Substitutions in a minibinder against a CdiA tRNA nuclease domain

The target is a bacterial protein containing a CdiA C-terminal tRNA nuclease domain. Its binding site comprises a strand, the loop that follows it, and one face of a helix.

Target sequence: MSKKYEVVVKTDLIDSPHDHEMTAAVILAHHFKTNVIFLRPERKKTPDIEANGTKWEVKSPKGDGRKTIDNNLRTARKQSHNIVIDLRRAKLHQKKAEARIRYYLASGPHDIKRLKIITKARKIIDIL

Starting design, a 64-residue minibinder: MRLLYEVIAEVEREKGVRLRISEDYLRRVWRLVEERVKSMSREEAKRYIKRALFSKGPFPLSLQ

Predicted structure:
């Protein structure tokens, strides 16, 4: 059948991806039309995945407040300049989460180069 | 290990991708689950294996 893209798991067993992370990788693979690789952690900060020649940190917030968005962005920036926020598990309404993300990016200096959102409808929105 | 590959194939169909996982990784997963799955129905075993493949950390060690 038409299994066009691969999701490659290069992590150690201790760092195996969760099911929701695997689904996010699949959504990204279809979006980029390329393979997605779960990267093996190294001594230094290592982004979660590589997709489309870029290394991405993926966060999947579950909370319902703006602090959840801010905390996820703050921690993700430590790992990569390229961030995916997977909102499929977030309790916060999607439009409010999107608005908070845009507010965060506008409110001060940051080193984020690319930011994508995975919506609850499994669609990709380019924020940056 | 045949059941493990069945789980992988099911996940591939479900998610619409191919999974590329090293044999060494798969053997390590199988070693963690093989004894426990002997006491399970086929469907229970598949669910257990799927959780072992897709949870961070030593997932089978934290299960009952």
């Amino acid at each position: 059948m038409s299994k066009k893209y691969e999701v490659v798991v290069k992590t150690d067993l201790i760092d195996s991806p969760h099911d929701h992370e695997m689904t996010a990788a699949v959504i990204l693979a279809h979006h980029f039309k390329t393979n997605v690789i779960f990267l093996r952690p190294e001594r230094k900060k290592t982004p979660d995945i590589e997709a489309n020649g870029t290394k991405w940190e993926v966060k999947s917030p579950k909370g319902d407040g703006r602090k959840t968005i801010d905390n996820n962005l703050r921690t993700a920036r430590k790992q990569s300049h390229n961030i995916v926020i997977d909102l499929r598990r977030a309790k916060l309404h999607q439009k409010k989460a999107e608005a908070r993300i845009r507010y965060y990016l506008a409110s001060g200096p940051h080193d984020i180069k690319r930011l994508k959102i995975i919506t609850k409808a499994r669609k990709i929105i380019d924020i940056l | 290990m045949r059941l493990l590959y069945e789980v992988i194939a099911e996940v591939e169909r479900e998610k619409g991708v191919r999974l590329r996982i090293s044999e060494d990784y798969l053997r390590r997963v199988w070693r963690l689950v093989e004894e426990r799955v002997k006491s399970m129905s086929r469907e229970e075993a598949k669910r257990y294996i799927k959780r072992a493949l897709f949870s961070k950390g030593p997932f089978p060690l934290s299960l009952q």

In the starting model, the binder's strand pairs with target Y5 to V9, its second helix lies against the target loop, and its residues 54 to 58 run along target I14 to M22. All structures and binding changes are computed, not measured. Each mutant is compared with the working design, the best so far. Residues belong to the binder unless labelled as the target's.

(1) R13D+R18E+F54W alters R13, which has no steady target contact, R18, which pairs through its backbone with target Y5 and V7 and rests against target E6, and F54, which contacts target D19 and M22. The mutant is predicted to bind worse and cannot be placed reliably. Repulsion between E18 and target E6 is one possible cause.

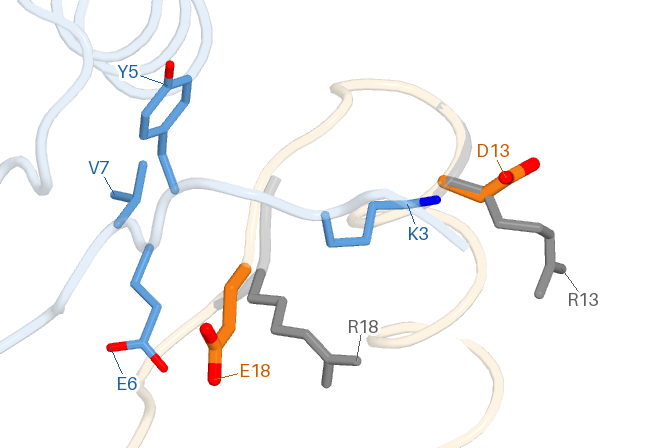
R18E and R13D, laid onto the earlier pose near target Y5, E6 and V7, with old side chains gray, new ones orange and target residues blue. These views use one predicted model apiece and draw its polar contacts as dashes; a bond that most other predictions lack is treated as absent in the text.

(2) G16T+R18E pairs the same charge reversal with a change at loop residue G16, which grazes target H30. The predicted effect is negative, and the pose is uncertain. Acid beside target E6 is again suspect, but threonine may also strain a turn that suits glycine.

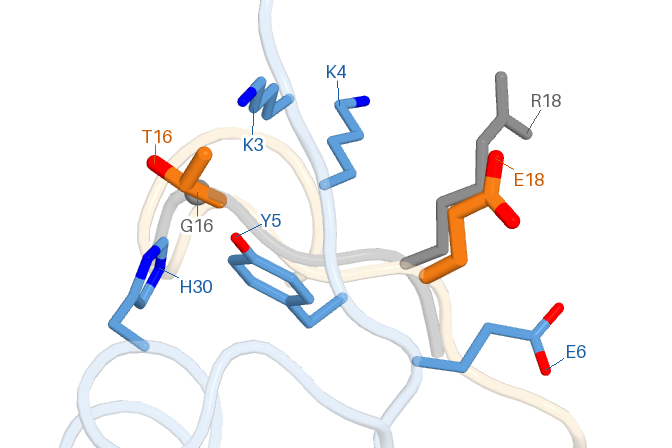
R18E and G16T with target K4, Y5, E6 and H30.

(3) L19F+L32P+A52D changes L19, which lies against target V7 and M22, L32, which touches target L13, and A52, at the edge of target S16. The combination is predicted to diminish binding and gives no dependable pose. Proline probably disrupts the second helix, though the other substitutions may contribute.

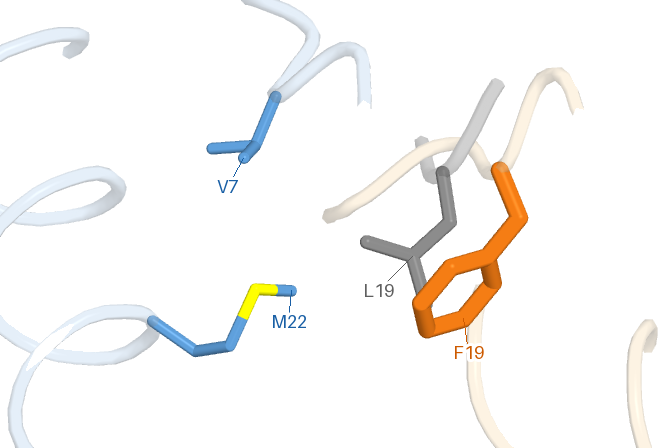
L19F with target V7 and M22.

(4) G16P+I21R replaces the glycine near target H30 and the isoleucine resting on target V9. Binding is predicted to be worse, with no clear placement. Proline may distort the loop, and arginine puts a charge against a nonpolar surface.

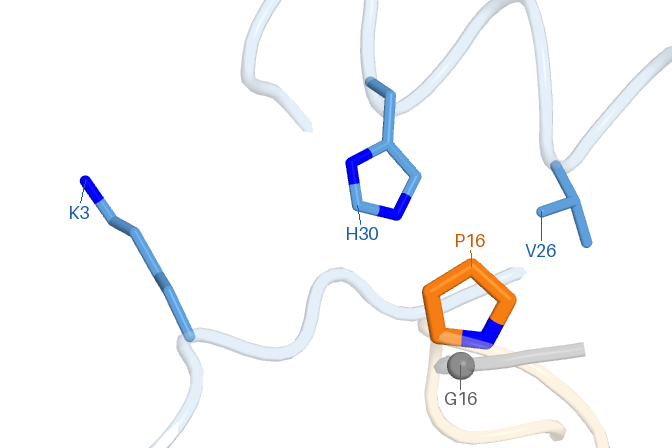
G16P with target K3, V26 and H30.

(5) Y25A+S55D alters Y25, which spans target V9, D12 and L13, and S55, whose backbone hydrogen-bonds to target S16. The predicted effect is negative, and the complex is poorly defined. Losing the ring's broad contact is a plausible cause, as is adding acid near an acidic target loop.

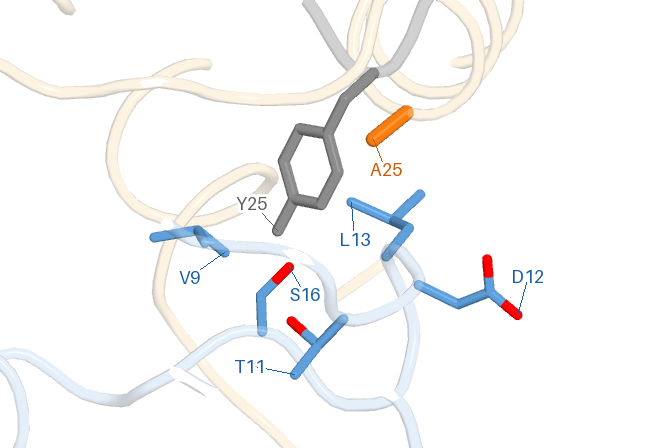
Y25A with target V9, D12, L13 and S16.

(6) L19A shortens the strand leucine that contacts target V7 and M22. This mutant is predicted to bind worse and has no reliable pose. The single substitution implicates the side chain itself, as alanine is probably too small to cover these hydrophobic residues.

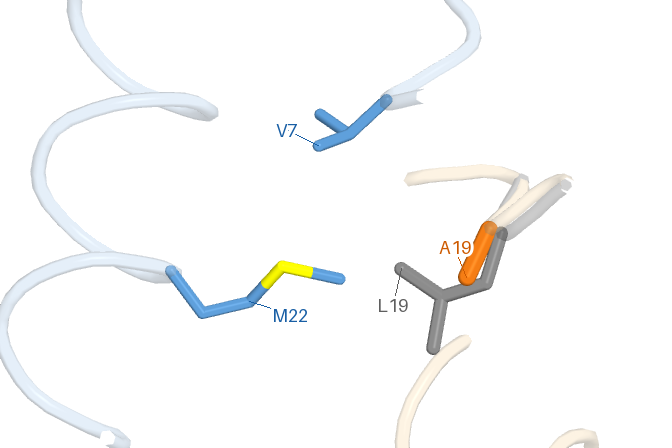
L19A with target V7 and M22.

(7) R28E reverses the charge of a second-helix residue that leans on target L13. It is predicted to boost binding greatly and becomes the working design. E28 still touches target L13, while V29 now reaches that leucine too and Y25 extends to target S16. No salt bridge to the target appears, so the contacts do not fully explain the gain; the helix may simply seat better.

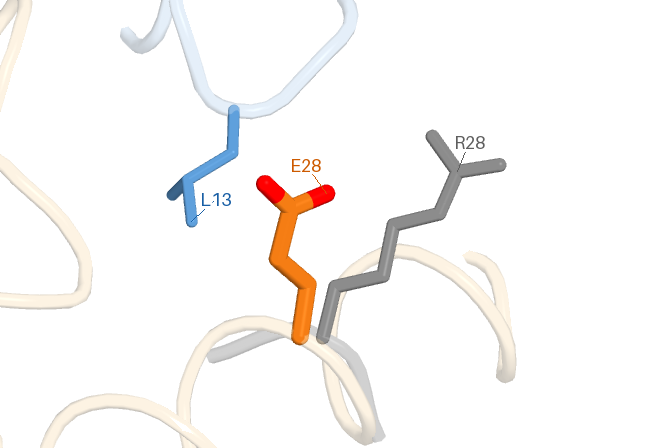
R28E with target L13.

(8) V29F+P60I enlarges V29, which touches target L13, and replaces P60, which makes no steady target contact. The predicted effect is positive, and both are carried forward. F29 and I60 each meet target L13, and F54 comes against target D19, although Y25 loses target S16. Fuller burial of the target leucine from two sides is the likely benefit, but the credit cannot be divided.

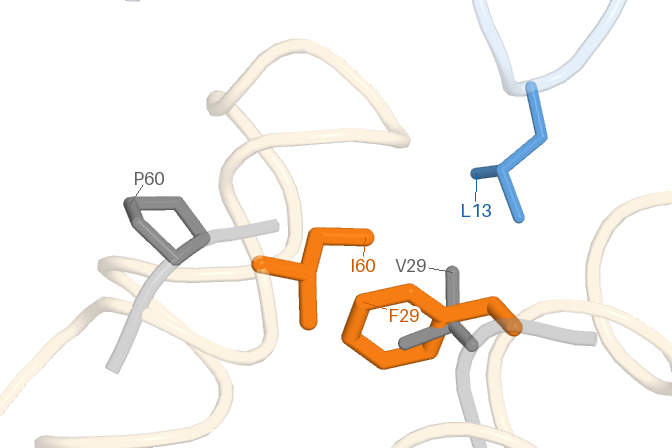
V29F and P60I with target L13.

(9) L19A is now applied to the updated working design, where the leucine still lies against target V7 and M22. It is predicted to bind far worse, without a trustworthy pose. The added contacts around target L13 apparently cannot replace hydrophobic bulk on the strand.

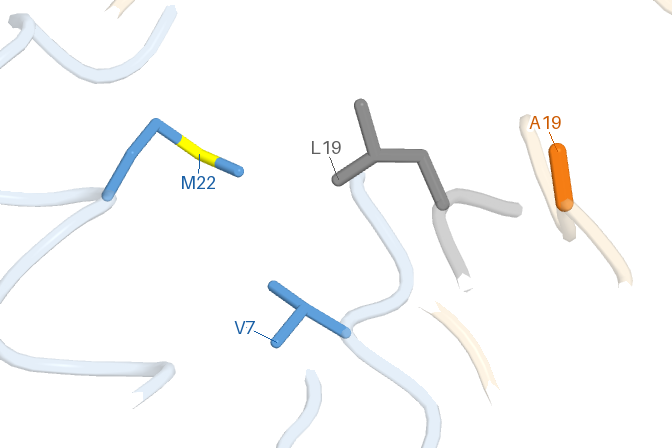
L19A with target V7 and M22.

(10) E12W+E28P changes E12, which only brushes target K4, and E28, which contacts target L13. The predicted effect is strongly negative, and the binder's position is unresolved. Proline lacks the amide hydrogen needed within a helix and may deform this one, though the bulky tryptophan could also interfere.

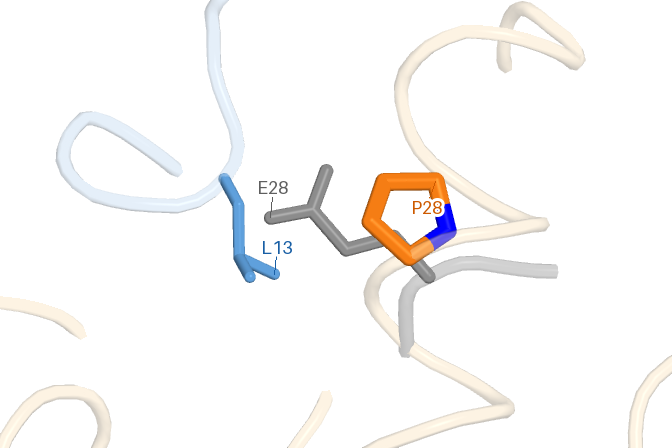
E28P with target L13.

(11) Y25N exchanges the ring covering target V9, D12 and L13 for a small amide. The substitution is predicted to diminish binding. N25 hydrogen-bonds to the backbone of target T11 but gives up the ring's contacts, while S55 loses its bond to target S16 and P58 leaves target I14. The new polar bond seems a poor trade for broad packing.

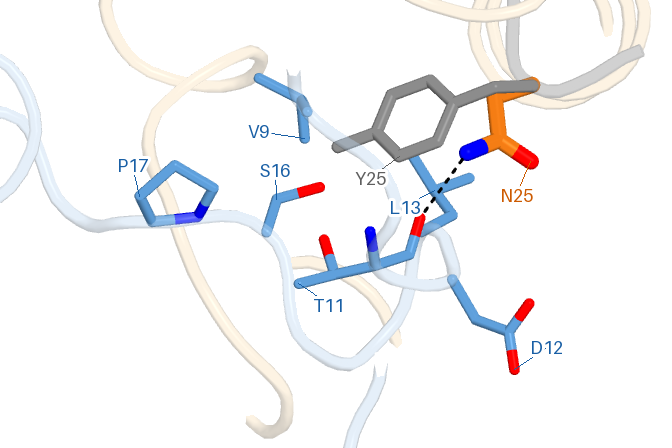
Y25N with target V9, T11, D12 and L13.

(12) V17I+L19A+F29P alters V17, which sits against target V7 and V26, L19, against target V7 and M22, and F29, against target L13. The mutant is predicted to bind much worse and cannot be positioned with confidence. L19A alone is already damaging and a helical proline may compound it, so little can be inferred about V17I.

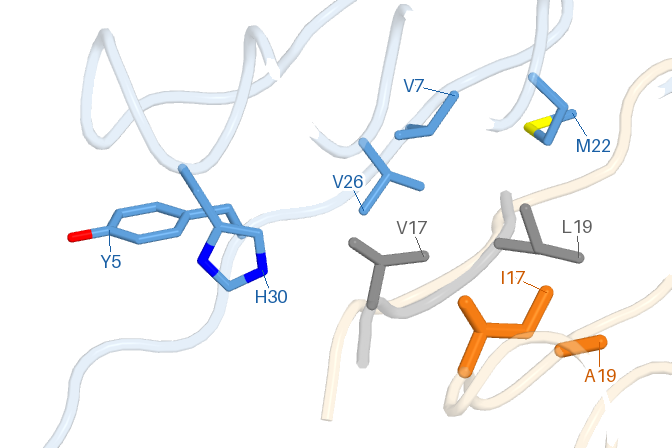
V17I and L19A with target V7, M22 and V26.

(13) L19Q puts a polar side chain of similar size in place of the leucine beside target V7 and M22. The predicted effect is strongly negative, with no dependable pose. Together with L19A, this suggests that the position needs nonpolar character as well as bulk.

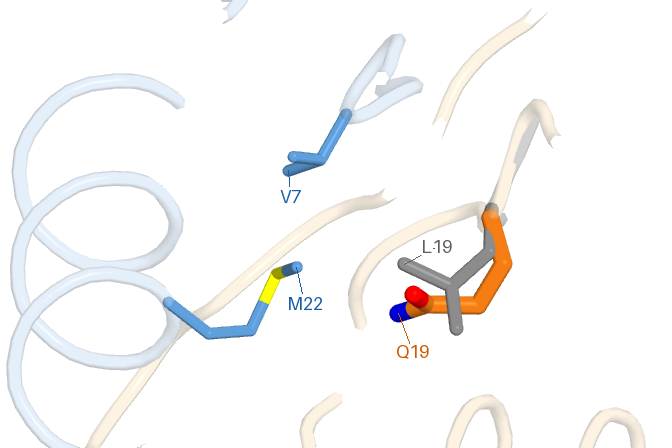
L19Q, laid onto the earlier pose, with target V7 and M22.

(14) Y25A+S55E removes the ring lying over target V9, D12 and L13 and changes the serine whose backbone bonds to target S16. The pair is predicted to diminish binding sharply and leaves the pose uncertain. Given Y25N, loss of the ring probably contributes, while the effect of acid at position 55 remains unseparated.

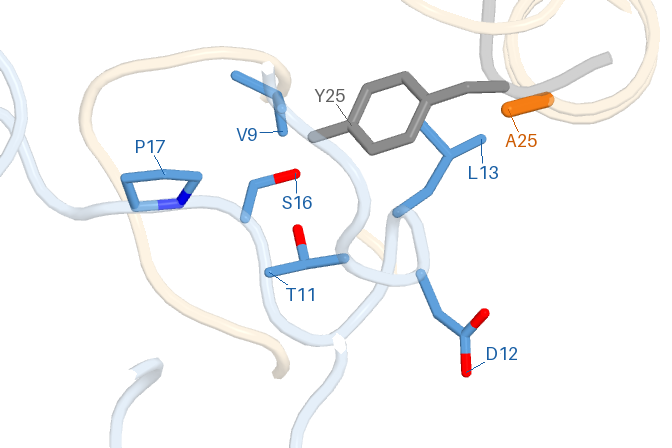
Y25A with target V9, D12, L13 and S16.

(15) F29L+Y48F+A52G changes F29, which contacts target L13, and two third-helix residues that have no steady target contact. The mutant is predicted to bind better and becomes the working design. L29 stays on target L13, G52 just reaches it, and F48 remains clear of the target. Y25 regains target S16, and F54 adds contact with target P17 and a backbone hydrogen bond with target D19, while K56 and G57 shed some loop contacts. Smaller side chains may let the target loop settle closer, but no substitution is isolated.

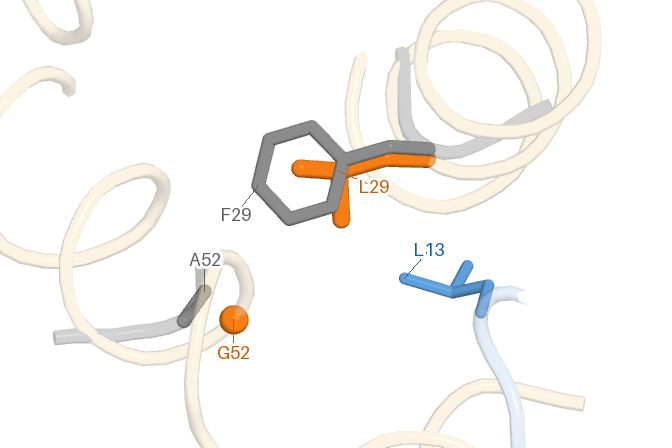
F29L and A52G with target L13.

(16) Y25E+G52A replaces the tyrosine, now spanning target V9, D12, L13 and S16, and restores alanine where glycine skims target L13. Binding is predicted to be far worse, and no reliable pose emerges. Glutamate removes the ring and may repel target D12; the reversion's share is unknown.

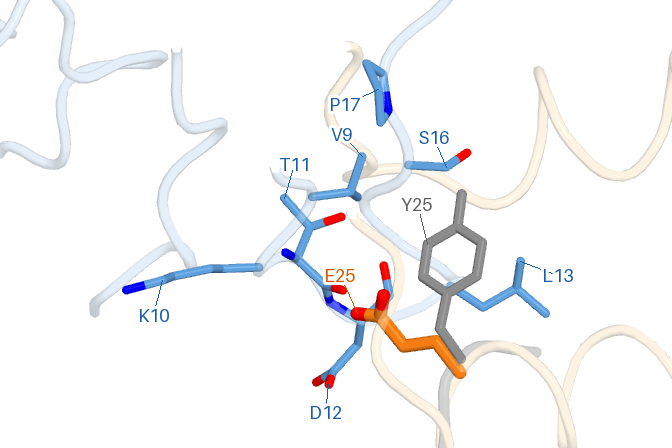
Y25E, laid onto the earlier pose, with target V9, D12, L13 and S16.

(17) E28V+L53P alters E28, against target L13, and L53, which lightly contacts target S16. The predicted effect is strongly negative. V28 keeps target L13, but P53 has no steady contact, and the following residues loosen: F54 leaves target P17, S55 loses its bond to target S16, and K56 loses its salt bridge with target E21. This pattern suggests that proline distorts the end of the third helix, although losing the glutamate may also matter.

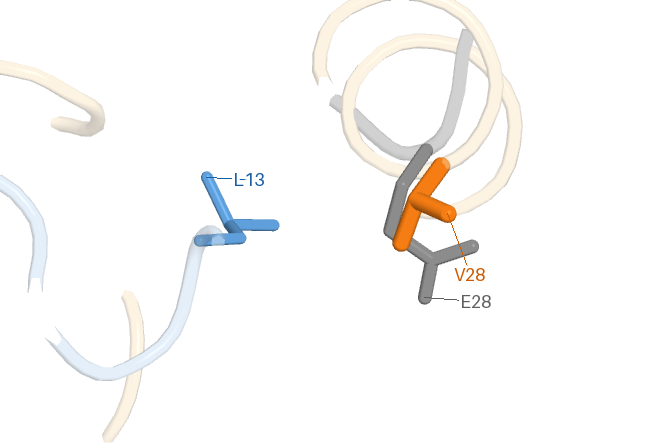
E28V with target L13.

(18) K15R+L53G+F54L changes three residues. K15 forms a salt bridge with target D19, hydrogen-bonds to target T23 and lies along target M22 and V26; L53 grazes target S16; and F54 contacts target P17, D19 and M22. The mutant is predicted to bind worse. The pose shifts, and R15 keeps the lysine's partners except target M22, while G53 and L54 make no steady contact. L19 also leaves target M22, so uncovering this methionine is a likely cost.

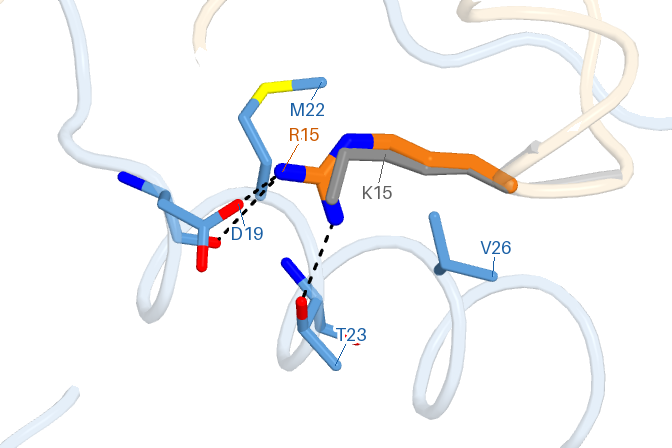
K15R with target D19, M22, T23 and V26.

The best design overall is mutant 15, which carries R28E+V29L+Y48F+A52G+P60I relative to the start. It is predicted to bind far better than the starting design, and its interface is modelled with confidence.

Final sequence: MRLLYEVIAEVEREKGVRLRISEDYLRELWRLVEERVKSMSREEAKRFIKRGLFSKGPFILSLQ

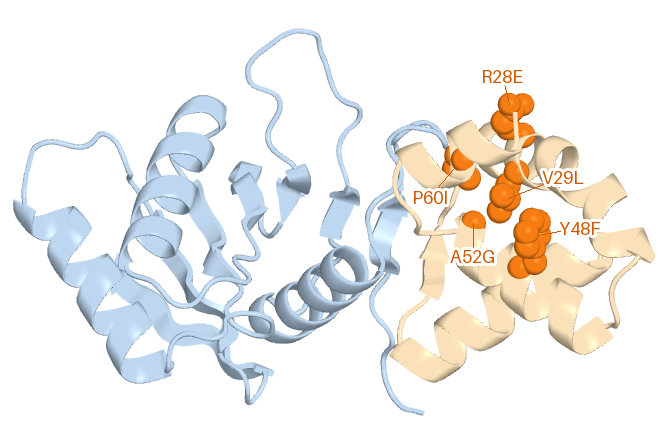
The final complex, with the target pale blue, the binder pale orange and side chains that differ from the start as orange spheres.

The predictions favor a binder that pairs its backbone with the target strand through R18 and R20 and covers two hydrophobic patches. At the patch formed by target V7, M22 and V26, position 19 needs a sizeable nonpolar side chain such as leucine, flanked by V17 and F54. At target V9, L13 and I14, the preferred arrangement is the broad ring of Y25, glutamate at position 28, and nonpolar residues at 21, 29, 60 and 61. The support for L29, I60, F48 and G52 comes only from combined substitutions.

Around these patches, the best model retains basic residues opposite target acids: K15 with target D19, R20 with target E6, and K56 with target E21. Residues 54 to 57 also hydrogen-bond to the target through their backbone. The predictions argue most directly against shrinking L19 or Y25, or making L19 polar. With less certainty, since these changes are only seen in combinations, they also disfavor prolines within the second and third helices, acids at positions 18 and 55, and replacement of G16 or F54.